We began with a nanobody of 125 residues, modelled against L-malyl-CoA/beta-methylmalyl-CoA lyase (citE1) from Haloarcula marismortui and holding on mainly through its CDR3 loop. All structures and binding effects here were predicted rather than measured, and may be mistaken.

The target sequence: MTRLCRTFQTAPAAIPNDNSAKFLVSGLTSKGFQAPDWLVPDIEDGTAPSMKDEAVDNIIEHIPDHADDFAGDILPRVEWAYDDANARERGIEQVTRLAEAVGEELDGFVFPKVGRLDDVRDAAGVIADAERDAGLPEGTLEMAIILETAPGRSDLREICQYATDSRLSGLVFGPVDYTAELGGRTLDGERPRWDGLLEALSNETSAADIVAIGGPFDQLFHERAGVTYYNAEGYADQVAYEATIGIDGSWSLHPKQTEQANRIHMPTVEEMERDLHKIESFNEAKREGTGAVVVDGQMVDEATYKNFANTVKTVRAIDETHPAQTEAYYDDDLLARARDVELIFG

The starting nanobody: QVQLQESGGGLVQPGGSLRLSCAASGYTFDRLEMSWVRQAPGEGREWVSYISESGGSTYYADSVKGRFTIARDNVKNTLYLLMDSLKSDDTAVYYCARGFKVWIMGTYRWGMDVWGQGTQVTVSS

Folding the sequences together gives this model.
């Protein structure tokens, strides 16, 4: 039911530096609210063409050293493109190598630039073949895709319906490649928002009970009079909008963005207290044989109870993966109530 | 969490010298790129100097080049700004700041995210 992904953090798997794995290792070792729910070692656009093999080597070398201490999920982004046989061939090799070498430590793969449903099925088949070749149980490795092509957008509903009985667990929006494929333009620094697409993504993924993840926010810094500032407000605004329309997680380009997105996607103390009170009151009334009760002027019955239960389920999912975050965010009494309350209706 | 505290400011005559210090606590100091930034009364902030994690690379604004020296002591977790030949135009609140770099689409992007509270430097005759 609940797949935790408040944050989808890409980290280049190789950069031109004496320590080419610098950002990969930083992602694997981030602490507290800087620890992402999904870490995405990036072989694709985050790594230069001449360094793709080094990126794979870095993942193989460093994942085993850190996977036991990393609480979230690890899903490398491999090369792929629906209309580029060479990119697909390189992606197949990357999945095959990674599954063989570190498949027990990985949780899945991210495929960029997918096309129509048949292309998504082809990508899933690559993972299945790699599992078989590596001796991994069928279904060990999940798949997420980046929705960033016109054909992919055209098949959004079909792709989400396919996910119901497959390894496909999430769809991620890629606004830059999508805009370019449609022939979109940036005028006077104005970027397309694609709010209608994000709303459709939220709808179709919810219908299939899989995660939706928003696109990156690459305006990381303000510049003013020669001084460059981190753009915390711009990212926070995008993440808040995504949360309000039901997008499950946000794309992060750095642990600073991850910290913001993780916090924004937390249920607030006020939401937790309010919803727990309604759940606890209804549970008491149910034990006394009553099917509905008025709490704070609101009728709580089976139909409305599920809304309050979602808050508790979200906190429990975060708490299972990142107890240090929930313990820092909520006081002990409130967190104990969230952990312990019986959810009669789910 | 990185916490930054500047010290060493004060009143000095033109031509004088000061050494500013910035004590860093919390996370690992030797992984931090550091800068000094200043703000004169009624004006915006002006970048002054930068030093890399190891201290191997330093850069200066043209207005202070040759007069100011940035340094760091990674054992003591301290950043310094040695200011010589001070002028009245150097009067400002001086901040130390943490920078960080992000590798995106084949380029480094960088900027500052953590600031100290500042130390006042006043140069007056």

Numbering simply ran along each chain, with no antibody scheme. In the binder's CDR3, F100 lay against target residues F221, Y230, H254 and K256, and V102 shared part of that surface. W103 occupied a hydrophobic patch on the target, while I104 met the target's L220 and L253. Farther along, the backbone of M112 paired with that of target T228 and Y230, and D113 formed a salt bridge with target K256. From the framework, W115 rested on the target's V227 and Y229. This was our first baseline, meaning the best design so far, against which each round was judged.

The first round, W103R, scored far below the baseline. The tryptophan had covered target P12, I15, P16 and F23, whereas with arginine the nanobody could not be placed reliably. A charged group was probably a poor partner for such a nonpolar surface, and the substitution was dropped.

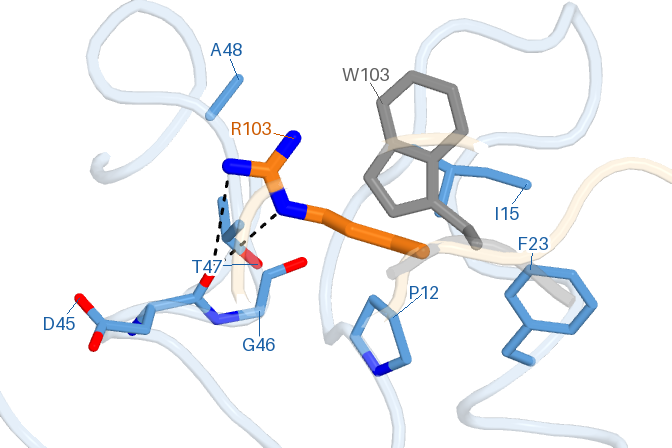
W103R near target P12, I15 and F23, with the old side chain in gray, the new one in orange and target residues in blue. Each close-up shows one of several predicted models, with close polar atoms joined by dashes; the text goes by what most predictions agree on, which may be fewer bonds.

At the same position, W103Y improved predicted binding. Tyrosine met the same target residues as tryptophan, P12, I15, P16 and F23, so the contacts alone did not explain the gain. Aromatic faces sit well against proline and phenylalanine rings, and the smaller ring may have fitted more comfortably. Y103 entered the baseline.

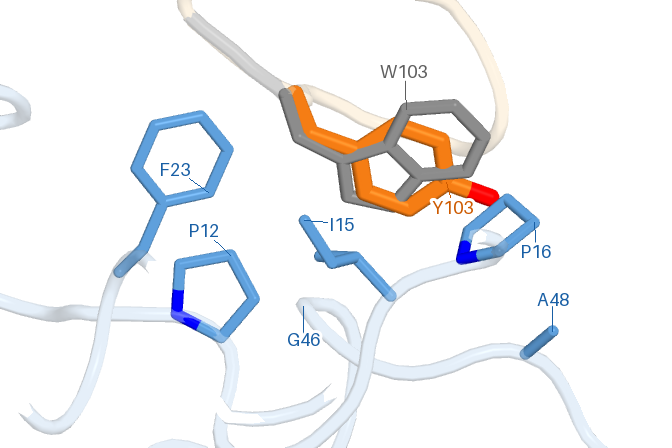
W103Y among target P12, I15, P16 and F23.

Next came W110K, and predicted binding was sharply reduced. The tryptophan had only grazed target F221 and T228, yet lysine left the complex without a dependable arrangement. Perhaps the ring helped to shape CDR3 in a way that a flexible, charged chain could not. We kept W110.

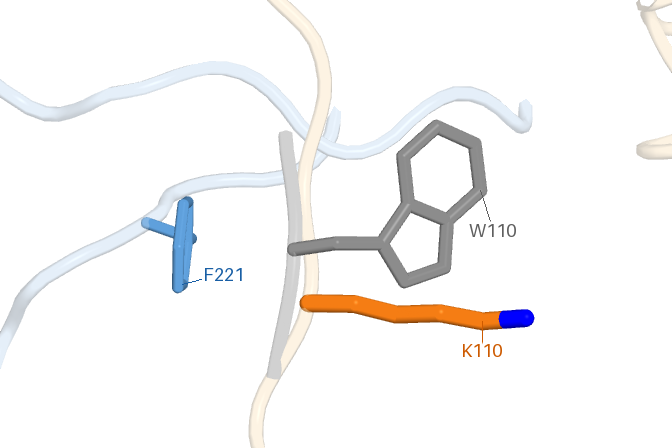
W110K beside target F221.

One residue along, G111N scored far below the baseline. This glycine had also made only slight contact with target F221 and T228, and the asparagine variant had no convincing placement. Glycine allows tight approaches and unusual backbone angles, either of which a side chain might have spoiled. The glycine stayed.

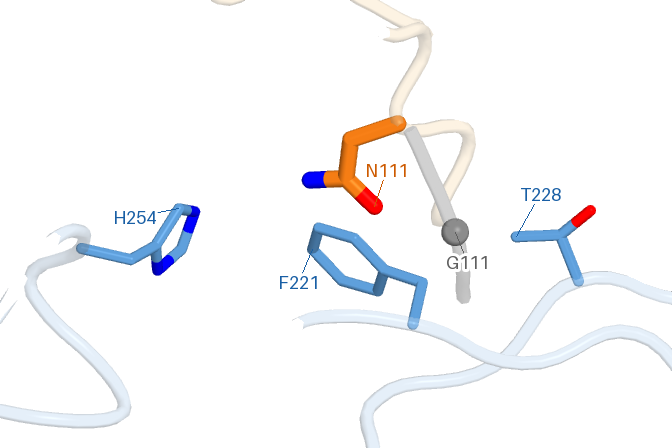
G111N with target F221, T228 and H254.

With Y103M, predicted binding was greatly reduced. Tyrosine had lain across target P12, I15, P16 and F23, but methionine gave no trustworthy bound structure, so Y103 was retained. Taken with the tryptophan and arginine results, this suggested that being hydrophobic was not enough, and that the patch preferred a flat, rigid ring.

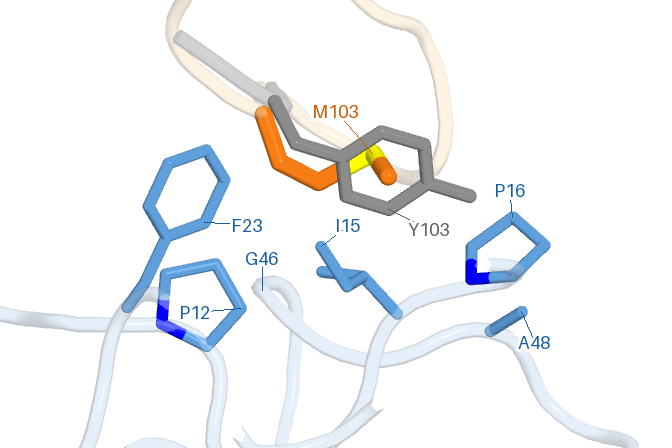
Y103M among target P12, I15, P16 and F23.

The following round, W110Y, scored above the baseline and was carried forward. Like tryptophan, tyrosine merely brushed target F221 and T228, but nearby the binder's Y108 gained contact with target I15. A smaller ring may have preserved the support that lysine failed to give, while letting the loop settle differently.

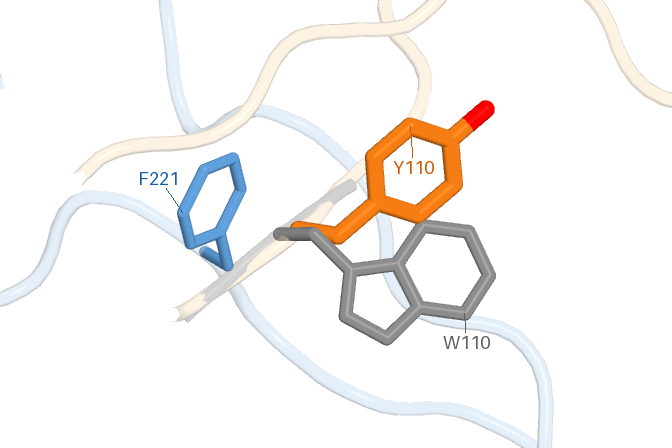
W110Y beside target F221.

K101N left predicted binding essentially unchanged. The binder's lysine had sat near target K22, placing two positive charges together. Asparagine removed that pairing and lightly touched target F23 and H254. Elsewhere, the binder's R31 gained a hydrogen bond to target T29, among other new contacts, while Y108 came away from target F23. Gains and losses may have cancelled, and the baseline stood.

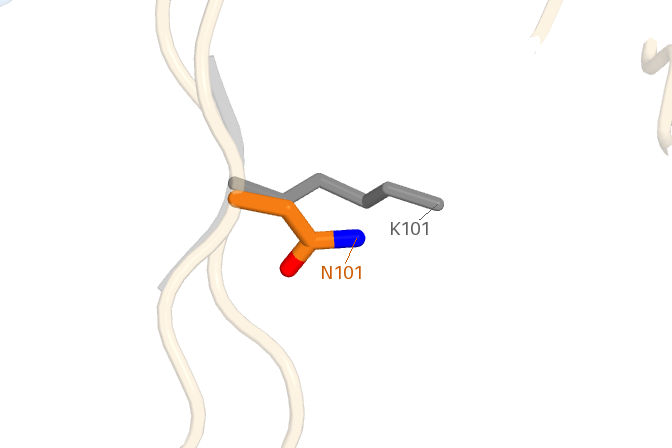
K101N, with no target residue near enough to be drawn.

Then K101T improved predicted binding and joined the baseline. Threonine likewise removed the charge near target K22 and skimmed target F23 and H254. The binder's Y108 again left target F23, but now picked up target P16, and R109 gained a hydrogen bond to the backbone of target D218. Since asparagine was also neutral, charge relief could hardly be the whole explanation. Threonine's branched side chain may have steadied the loop.

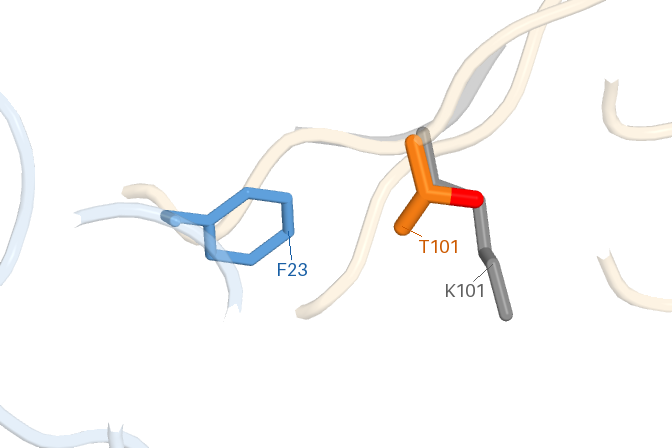
K101T near target F23.

The pair L32Y/F100S scored far below the baseline. In CDR1, leucine had made no lasting contact, and tyrosine just reached target S26 and P255. Serine at 100 still met target F221 and H254, even hydrogen bonding to the histidine, but gave up the phenylalanine's contacts with Y230 and K256. The binder's V102 and Y103 also lost their holds on target H254 and P12, respectively. Removing the ring at 100 seemed the likelier cause, although the two substitutions were not separated. Neither was kept.

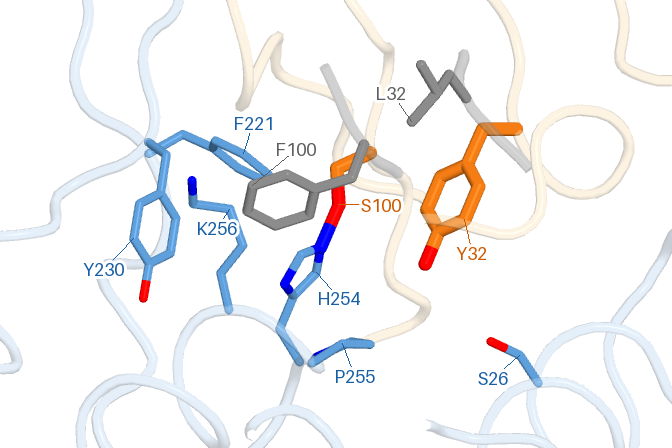
L32Y/F100S with target S26, F221, Y230, H254, P255 and K256.

Another pair, L32R/Y108M, scored about level with the baseline. Arginine made a glancing contact with target Q34, where leucine had had no steady partner. Methionine at 108 stayed on target I15 but lost the tyrosine's packing against P16 and its hydrogen bond to that proline's backbone. Meanwhile, the binder's R31 gained hydrogen bonds to target S26, and E33 formed a salt bridge with target K22. These may have offset the loss, and the pair was set aside.

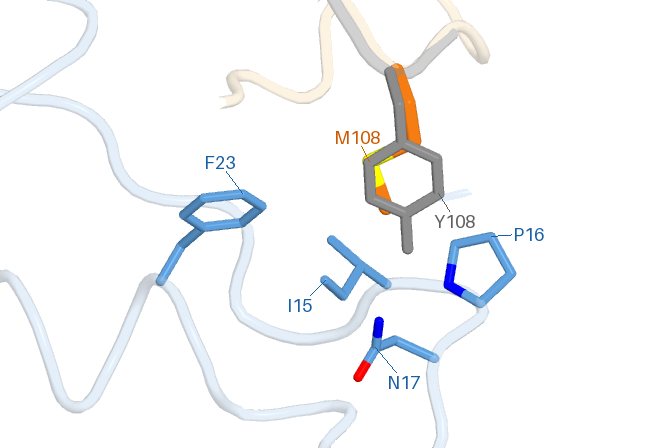
Y108M near target I15, P16, N17 and F23.

With T101N/M112N, predicted binding was strongly reduced. The local contacts offered little explanation: position 101 still brushed target F23 and H254, and position 112 kept its backbone hydrogen bonds to target T228 and Y230. Elsewhere, Y108 lost its packing with target P16 and D113 with target Y230, despite new contacts from the binder's E33 and R45. Asparagine had already fared less well than threonine at 101, so M112N could not take sole blame. Both were discarded.

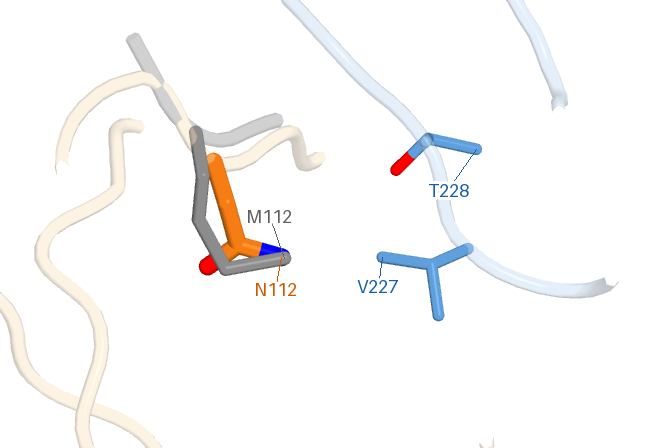
M112N alongside target V227 and T228.

L32W/I104Y scored far above the baseline. Unlike leucine, tryptophan at 32 settled against target H254 and K256, which also supported the binder's F100. Tyrosine at 104 kept the isoleucine's contact with target L253 and extended to D218. In addition, the binder's R31 gained hydrogen bonds to target S26 and S30. The larger side chains plausibly filled space left open before, though this round could not divide the credit. Both were carried forward.

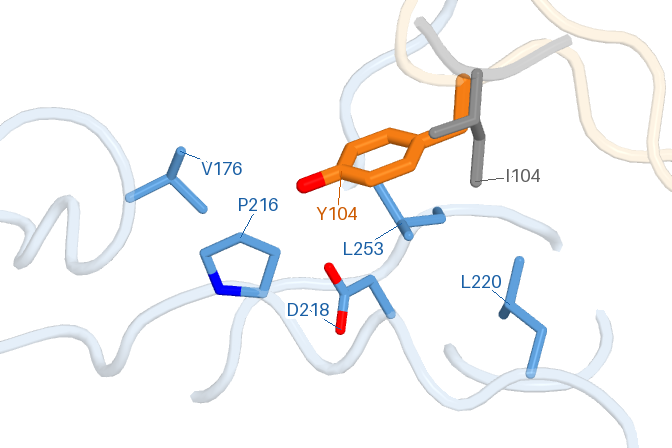
I104Y among target V176, P216, D218, L220 and L253.

After Y110H, predicted binding was about the same. Histidine had the same faint contact with target F221 and T228 as tyrosine, and the binder's R31 added packing against target S26. Across the residues tried at 110, a single aromatic ring appeared to suit best, perhaps for the sake of loop shape. The baseline kept Y110.

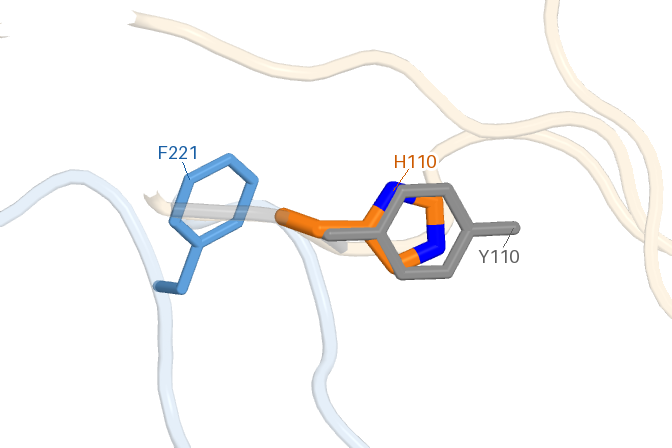
Y110H beside target F221.

W32T reduced predicted binding. The short threonine lost the tryptophan's contacts with target H254 and K256, and its neighbour R31 lost its hydrogen bonds to target S26 and S30. A new backbone hydrogen bond from Y110 to target T228 evidently did not compensate. This single substitution supported a contribution from W32 itself, possibly including holding CDR1 against the target, and W32 remained.

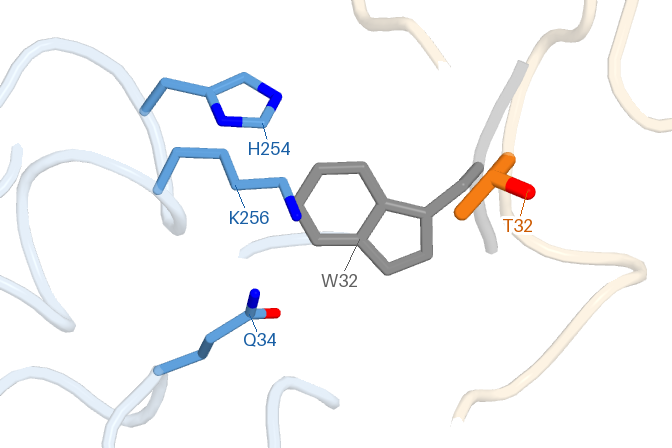
W32T near target Q34, H254 and K256.

M112Y/D113F scored far below the baseline. Tyrosine at 112 preserved the backbone pairing with target T228 and Y230 and added contact with V227. Phenylalanine at 113 still lay against target Y230 and K256, but could not replace the aspartate's salt bridge to that lysine. The binder's R31 also lost its hydrogen bonds to target S26 and rearranged around T29. Losing the salt bridge was a plausible cause, though the effect of M112Y was not isolated. Neither was adopted.

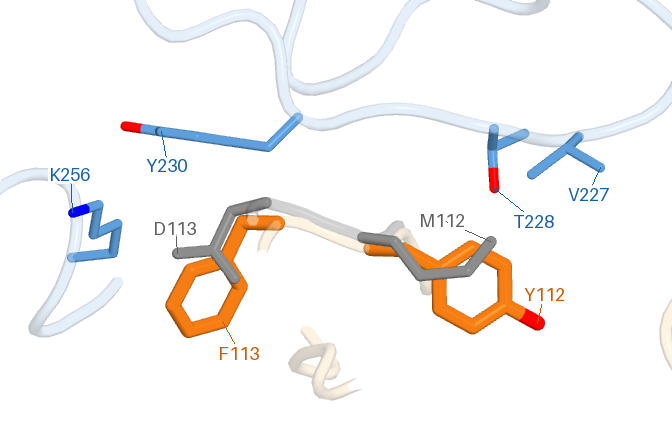
M112Y/D113F with target V227, T228, Y230 and K256.

The best design overall therefore carried L32W/K101T/W103Y/I104Y/W110Y. It scored far above the start, and its interface was modelled with confidence.

Its sequence: QVQLQESGGGLVQPGGSLRLSCAASGYTFDRWEMSWVRQAPGEGREWVSYISESGGSTYYADSVKGRFTIARDNVKNTLYLLMDSLKSDDTAVYYCARGFTVYYMGTYRYGMDVWGQGTQVTVSS

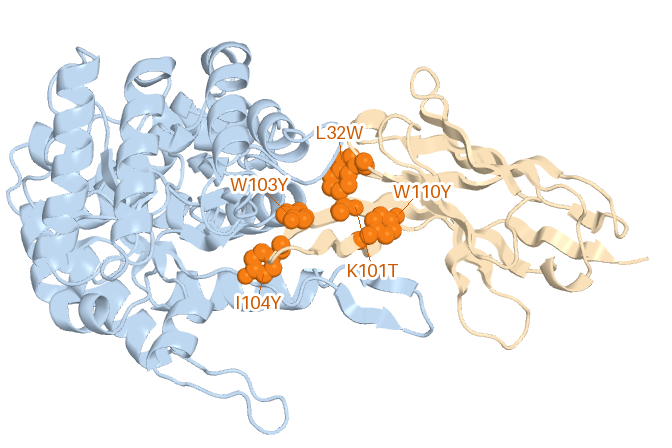
The whole final complex, with the target in pale blue, the binder in pale orange and side chains that differ from the start as orange spheres.

So what did this target want from a binder? The predictions favored aromatic side chains at the main packing positions: F100 and W32 against target H254 and K256, and Y103 on the target's P12, I15, P16 and F23. Y104 against target D218 and L253 belonged to the same picture, though it was never tested alone. At the edge of the interface, they favored threonine at 101, tyrosine or histidine at 110, and glycine at 111.

The preferred model also kept polar anchors: R31 hydrogen bonded to target S26, T29 and S30, the backbone of M112 paired with the target strand, and acidic D113 faced target K256. The predictions argued against giving up the rings at 103 or 110 or adding a side chain at 111. Less certainly, since those substitutions came in pairs, they also argued against shrinking F100 or replacing M112 and D113.